Q: What is the target, and where does the binder sit?

A: The target is ribonuclease H, an enzyme that cuts the RNA strand of RNA-DNA hybrids. The binder, a nanobody, is modelled against a patch of helices, an adjoining strand and nearby loops. All structures and binding outcomes here are computational estimates, and none has been measured.

Q: These are the sequences, each numbered sequentially along its chain, with no antibody numbering scheme.

Target: MYQKIKIFTDGSCLGNPGPGGYGVILYYKKYIKEFSAGYKLTTNNRMELMAAIVALEAIKKPCKIIINTDSLYVIQGLTQWIHNWKQNDWKSIKNKSIKNIDLWQRLDIAITPHILRYKWLKGHSGHPENDRCNKLAQIAANNPKYDDILCIKNHII

Starting nanobody: QVQLVESGGGLVQAGGSLRLSCAASGRTSSTYAMGWFRQAPGKERDIVAAINTSSGGAYYADSVKGRFTISRDNAKNTVYLQMNSLKPEDTAVYYCNAKTWSSDGLGTEQSWGQGTQVTVSS

A model of the two together, with the target as the first chain:
């Protein structure tokens, strides 16, 4: 029923905020696909979120997806914060705006057809796939082609 | 821990319509999506549609896009599948599905209903 896909994701930012990028490696059976993009002014947390979002959106058919990331921000948001945000209709509990709400809502939509497992990669030595994602993100950050418009207008983390 | 009860299946002529319902009960707070799968004889169970429990954003399989509409009544924890312009190839057992975050917080789990038969005669 569900095909299995393994994803590795990483974000990078030169300064925070600053130029940034994301890197993704997607494994499906014998196929490997790599994604990257660079943004002229963004944050590390936004690039970590974008990596997960782009990876999930690239999968056209519902799958069982294993997401490998070293981002505690992404994992904590999905495992702890998003439930409260959704219960409160994405409204701040204490009149605080939800940082990066645009990307959190996009991620929430992107997971809808899939079943997921997250693996947190503590540290980053000895994980070649994570090292490759980091390299892709750094290369993209050093030659950024896109604007992260909502980062500029709303809030920078 | 989520219980799902489908209704609304039956026999219909090609070109006709049916509306399926799925009532969810139990621990629904960690459910991020609900939807419908179908299984024809000798085939694997395939997704038909899914709806995000917060935004109401919907996913549709290509084979049903434009003909089927998924919707949700938040007050009743009930999901509907409006099936229009039905074809003989839509004949299958339709299963309600809920996707929930696992208790360990590192993944998702699925819950299934018992299924409801939809038969489309030519």
């Amino acid at each position: 029923m569900y095909q299995k896909i393994k994803i590795f994701t990483d974000g990078s930012c030169l300064g925070n905020p600053g130029p940034g990028g994301y890197g993704v490696i997607l494994y499906y059976k014998k196929y490997i696909k790599e994604f990257s993009a660079g943004y002229k002014l963004t944050t590390n947390n936004r690039m970590e979120l974008m990596a997960a979002i782009v990876a999930l959106e690239a999968i056209k058919k519902p799958c069982k997806i294993i997401i490998n990331t070293d981002s505690l921000y992404v994992i904590q948001g999905l495992t702890q914060w998003i439930h409260n945000w959704k219960q409160n209709d994405w409204k701040s509990i204490k009149n605080k705006s939800i940082k990066n709400i645009d990307l959190w809502q996009r991620l929430d939509i992107a997971i809808t057809p899939h079943i997921l497992r997250y693996k947190w990669l503590k540290g980053h030595s000895g994980h070649p796939e994570n090292d490759r994602c980091n390299k892709l993100a750094q290369i993209a950050a050093n030659n950024p082609k896109y604007d992260d418009i909502l980062c500029i207008k709303n809030h920078i983390i | 821990q989520v219980q799902l009860v489908e209704s609304g299946g039956g026999l219909v002529q090609a070109g006709g319509s049916l509306r399926l319902s799925c009532a969810a009960s139990g621990r629904t707070s960690s459910t991020y999506a609900m939807g419908w799968f179908r299984q024809a004889p000798g085939k694997e169970r395939d997704i038909v549609a899914a709806i995000n429990t917060s935004s109401g954003g919907a996913y549709y399989a290509d084979s049903v896009k434009g003909r089927f509409t998924i919707s949700r009544d938040n007050a009743k924890n009930t999901v509907y599948l409006q099936m229009n312009s039905l074809k003989p190839e839509d004949t299958a057992v339709y299963y309600c599905n809920a996707k929930t975050w696992s208790s360990d917080g590192l993944g998702t789990e699925q819950s299934w209903g018992q299924g409801t038969q939809v038969t489309v005669s030519s």

Each variant is built on the running best and compared with it. What does Y59V do in the binder's CDR2?

A: It comes out behind in the prediction. Tyr59 lies against the target's Pro62 and Pro113, whereas the valine variant cannot be placed with confidence. Aromatic rings pair well with prolines, and valine is probably too short to span these.

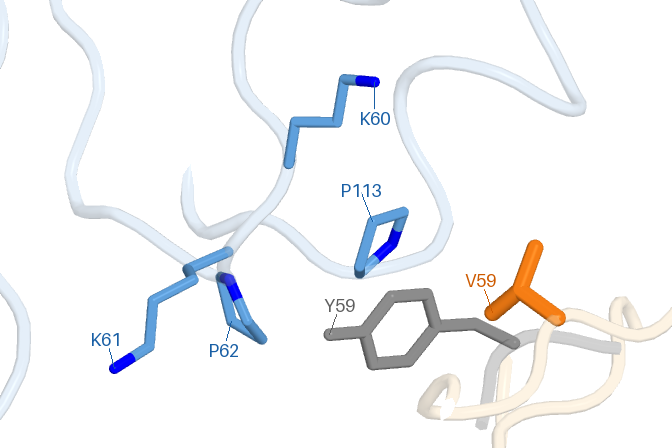
Y59V near the target's Pro62 and Pro113, with the old side chain gray, the new one orange and target residues blue. Dashes in these pictures mark polar contacts in a single prediction; a bond that most other predictions lack is treated as absent in the text.

Q: And A33L, in CDR1?

A: The prediction puts it far behind. Ala33 rests against the target's Thr112, and with leucine no reliable pose emerges. A spot that suits a methyl group may have no room for a branched chain.

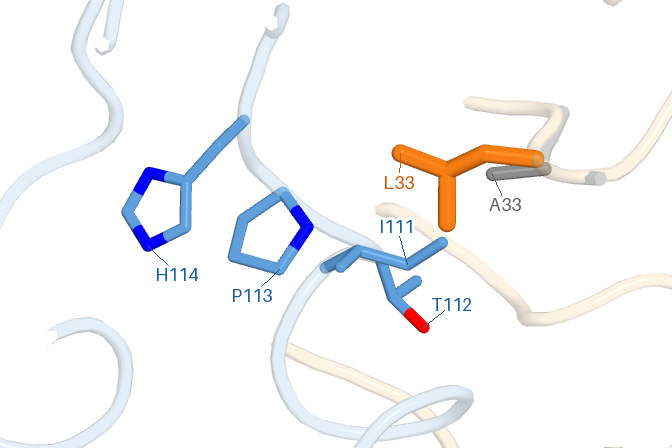
A33L laid onto the earlier design's pose, near the target's Thr112 and Pro113.

Q: What about L106F, in CDR3?

A: This variant falls behind in the prediction. Leu106 touches the target's Arg117 and makes a backbone-to-backbone hydrogen bond with its Tyr118. Phenylalanine leaves the pose uncertain, so the cause is unclear, though a rigid ring might disturb that pairing.

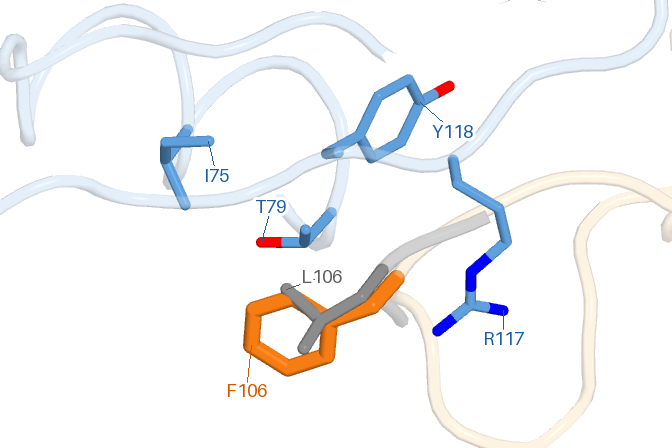
L106F beside the target's Arg117 and Tyr118.

Q: How does Q110L, also in CDR3, fare?

A: It comes out ahead in the prediction and becomes the running best. Gln110 hydrogen-bonds to the target's Tyr2 and touches both it and Ile115, while leucine keeps only the Ile115 contact. Elsewhere, the binder's Glu44 gains contact with the target's Met1, and its Asp104 loses a salt bridge to Arg117. A nonpolar partner for Ile115 plausibly outweighs the lost polar bonds.

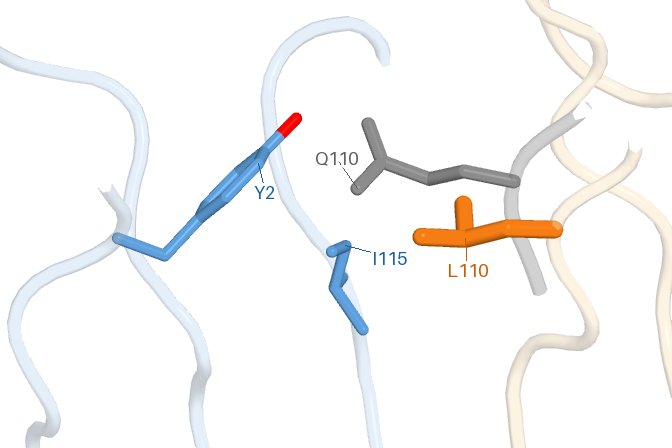
Q110L with the target's Tyr2 and Ile115.

Q: What happens with N52S in CDR2?

A: It lands behind in the prediction. Asn52 hydrogen-bonds to the side chain and backbone of the target's Asp108, and both bonds to and touches Thr112. Serine reaches only Asp108. The binder's Ser54 and Ser55 pick up bonds to that aspartate too, but Ser54 loses its bond to the target's Trp90. The longer amide seems better able to bridge this stretch of helix.

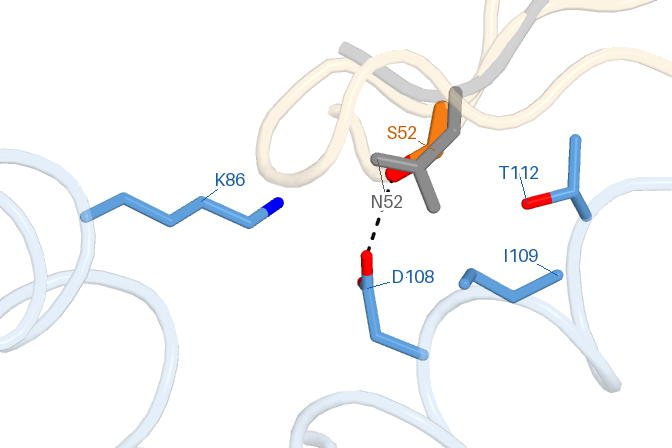
N52S facing the target's Asp108 and Thr112.

Q: And I51Y in CDR2 together with L106M?

A: The pair trails the running best in the prediction. Binder position 51 only grazes the target's Thr112 with either side chain. Met106 keeps the backbone bond to the target's Tyr118 and adds contact with that residue and Ile75. These contacts do not explain the setback, and neither mutation can be singled out.

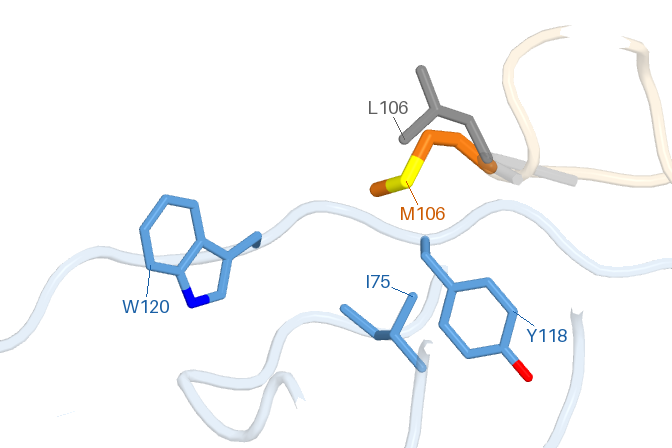
L106M among the target's Ile75, Tyr118 and Trp120.

Q: What does A33S do?

A: It comes out about level in the prediction and is not kept. Serine preserves alanine's contact with the target's Thr112 and adds a hydrogen bond to its backbone, while the binder's Glu44 loses contact with Met1. A small hydroxyl appears to fit, but its bond may only repay the cost of shedding water.

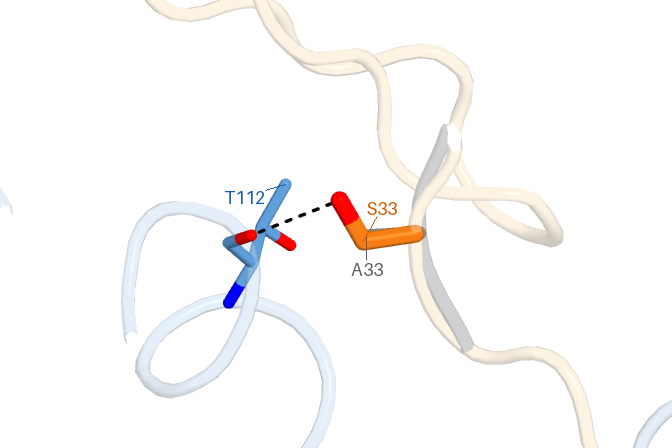
A33S against the target's Thr112.

Q: How about S54W in CDR2?

A: The prediction places it ahead, making it the running best. Ser54 touches the target's Lys86 and hydrogen-bonds to Trp90. Tryptophan gives up that bond but lies against Lys86, Trp90 and Gln105, and the binder's Asp62 gains a salt bridge with the target's Lys61. The broad indole ring probably covers aromatic and aliphatic surface that serine leaves exposed.

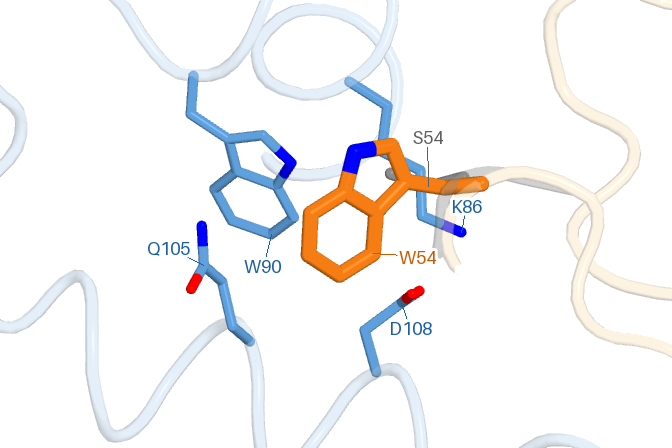
S54W with the target's Lys86, Trp90 and Gln105.

Q: And T53I, next door?

A: It drops far behind in the prediction. Thr53 only brushes the target's Lys86, yet the isoleucine variant has no dependable pose. So slight a contact cannot explain this, although threonine may help hold the shape of CDR2.

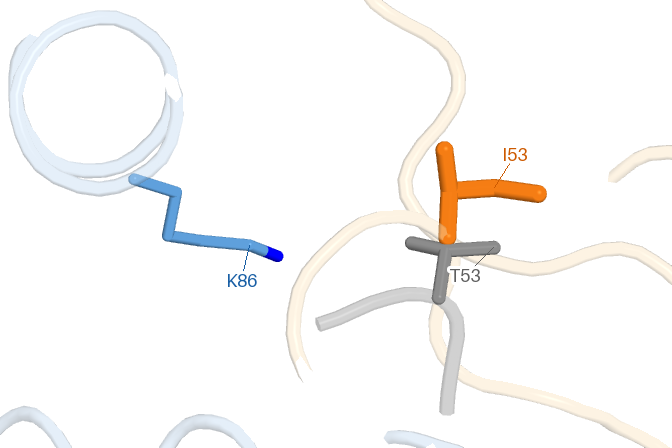
T53I near the target's Lys86.

Q: What comes of Y32F in CDR1?

A: In the prediction it finishes well behind. Tyr32 leans on the target's Ile111 and hydrogen-bonds to the backbone of His114. With phenylalanine the complex is not confidently modelled. Only the hydroxyl is removed, which suggests that its bond helps anchor the loop.

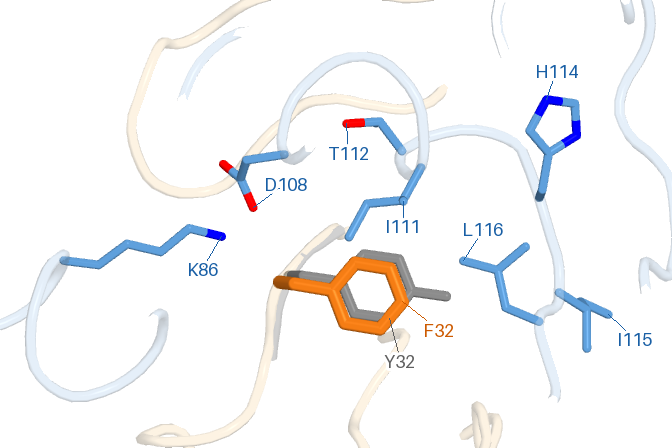
Y32F near the target's Ile111 and His114.

Q: What if A33S is combined with G57W in CDR2?

A: Together they come out ahead in the prediction, and both enter the running best. Ser33 again adds a bond to the backbone of the target's Thr112. Gly57 hardly reaches Thr112, whereas tryptophan covers it and Ile109. The binder's Glu44 also gains a bond to the backbone of the target's Met1. Since A33S alone is neutral on an earlier design, the new nonpolar contact is a plausible cause, but G57W is never tried alone.

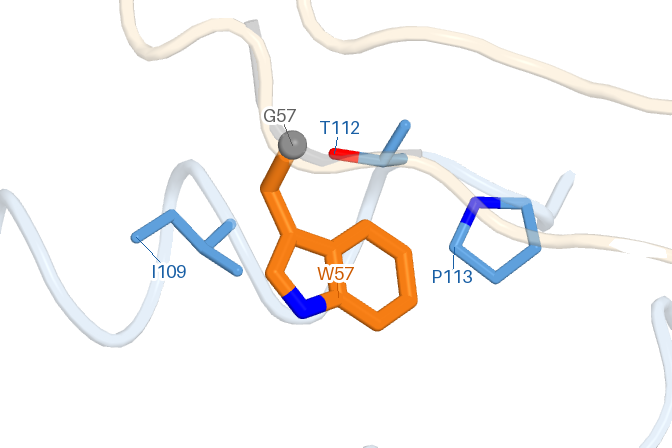
G57W with the target's Ile109, Thr112 and Pro113.

Q: How does Y32M compare?

A: It comes out far behind in the prediction. Methionine retains contact with the target's Ile111 but loses the His114 backbone bond. The binder's Ser33 also lets go of Thr112, while its Lys99 leaves His114 and bonds to the backbone at Ile111 and Thr112. Nonpolar contact alone apparently cannot replace tyrosine.

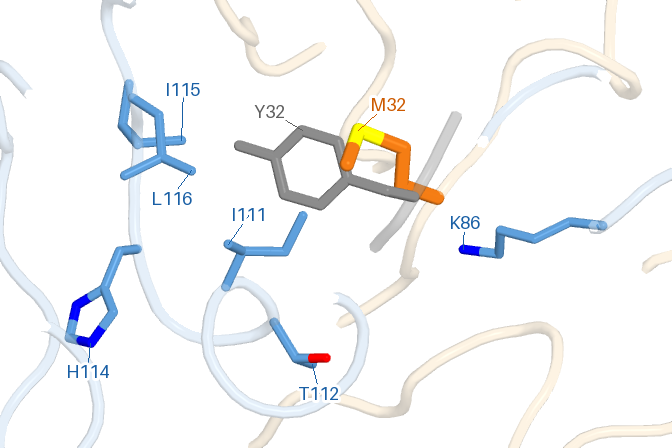
Y32M near the target's Ile111, Thr112 and His114.

Q: And S30G with Y32F, both in CDR1?

A: This variant is behind in the prediction. Ser30 rests against the target's His83, which glycine scarcely touches. Phe32 keeps the Ile111 contact without the His114 bond. New contacts, from the binder's Trp57 to Pro113 and its Lys99 to the Thr112 backbone, do not appear to compensate. The setback is smaller than for Y32F alone, but the parent design differs, so glycine cannot be credited.

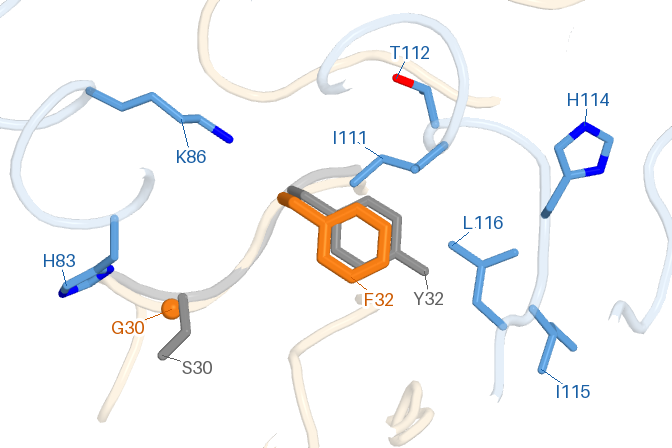
Y32F and S30G with the target's His83, Ile111 and His114.

Q: What about S33R?

A: The prediction leaves it a long way behind. Ser33 fits against the target's Thr112 and bonds to its backbone, while arginine yields no trustworthy pose. As with leucine, crowding is the likely reason, here perhaps worsened by burying a charge.

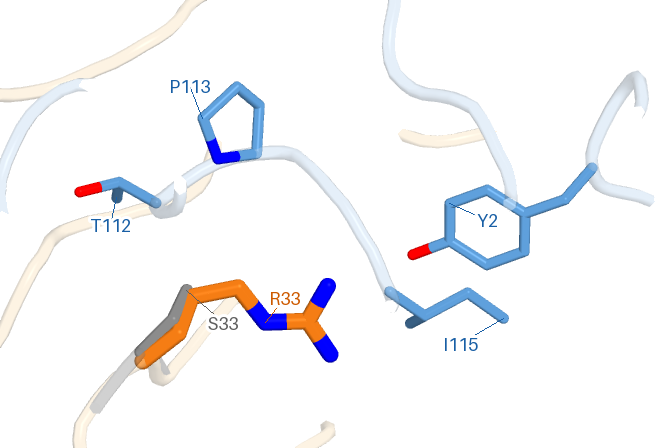
S33R laid onto the earlier design's pose, near the target's Thr112, Pro113 and Ile115.

Q: And Y32V with L106W?

A: That combination ends up far behind in the prediction. Val32 touches the target's Ile111 but lacks the His114 bond. Trp106 keeps the Tyr118 backbone bond and trades leucine's Arg117 contacts for packing against Ile75, Tyr118 and Trp120. The binder's Ser33 loses Thr112, and its Trp101 loses a bond to the target's Leu78 backbone. Both mutations are at positions where other replacements also fare poorly, so blame cannot be divided.

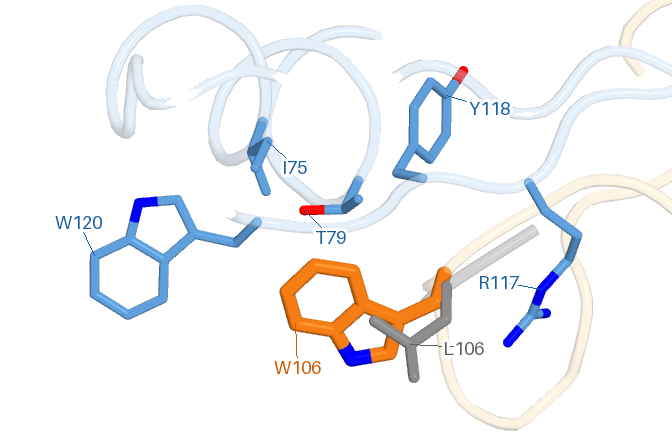
L106W among the target's Ile75, Arg117, Tyr118 and Trp120.

Q: Which design is best overall?

A: The one carrying A33S, S54W, G57W and Q110L. It comes out far ahead of the start in the prediction, with a confidently modelled interface.

Its sequence is: QVQLVESGGGLVQAGGSLRLSCAASGRTSSTYSMGWFRQAPGKERDIVAAINTWSGWAYYADSVKGRFTISRDNAKNTVYLQMNSLKPEDTAVYYCNAKTWSSDGLGTELSWGQGTQVTVSS

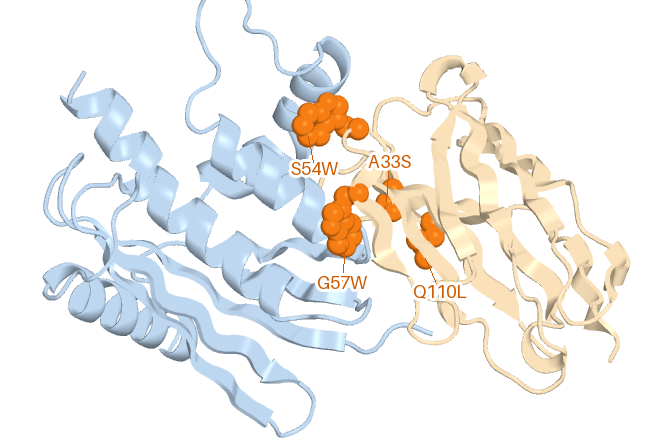
The final complex, with the target pale blue, the binder pale orange and side chains that differ from the start as orange spheres.

Q: What does this target want from a binder?

A: The predictions favor polar anchors surrounded by nonpolar cover. The anchors are the binder's Tyr32, bonded to the His114 backbone, and Asn52, bridging Asp108 and Thr112. For cover, they favor tryptophan at 54 against Lys86, Trp90 and Gln105, tyrosine at 59 across the prolines, leucine at 110 against Ile115 and, less certainly, tryptophan at 57 over Ile109. Position 33 suits a small residue, alanine or serine.

In CDR3, the binder's Leu106 and Thr108 pair backbones with the target's strand at Tyr118 and Leu116. Its Trp101 sits against Leu78 and Ile111, and its Asp104 forms a salt bridge with Arg117 in the final model, though positions 101, 104 and 108 are never varied.

The predictions argue against bulk at 33, losing the hydroxyl at 32, shortening 52 or 59, and isoleucine at 53. Every variant replacing Leu106 also comes out behind, even when the new side chain touches more of the target.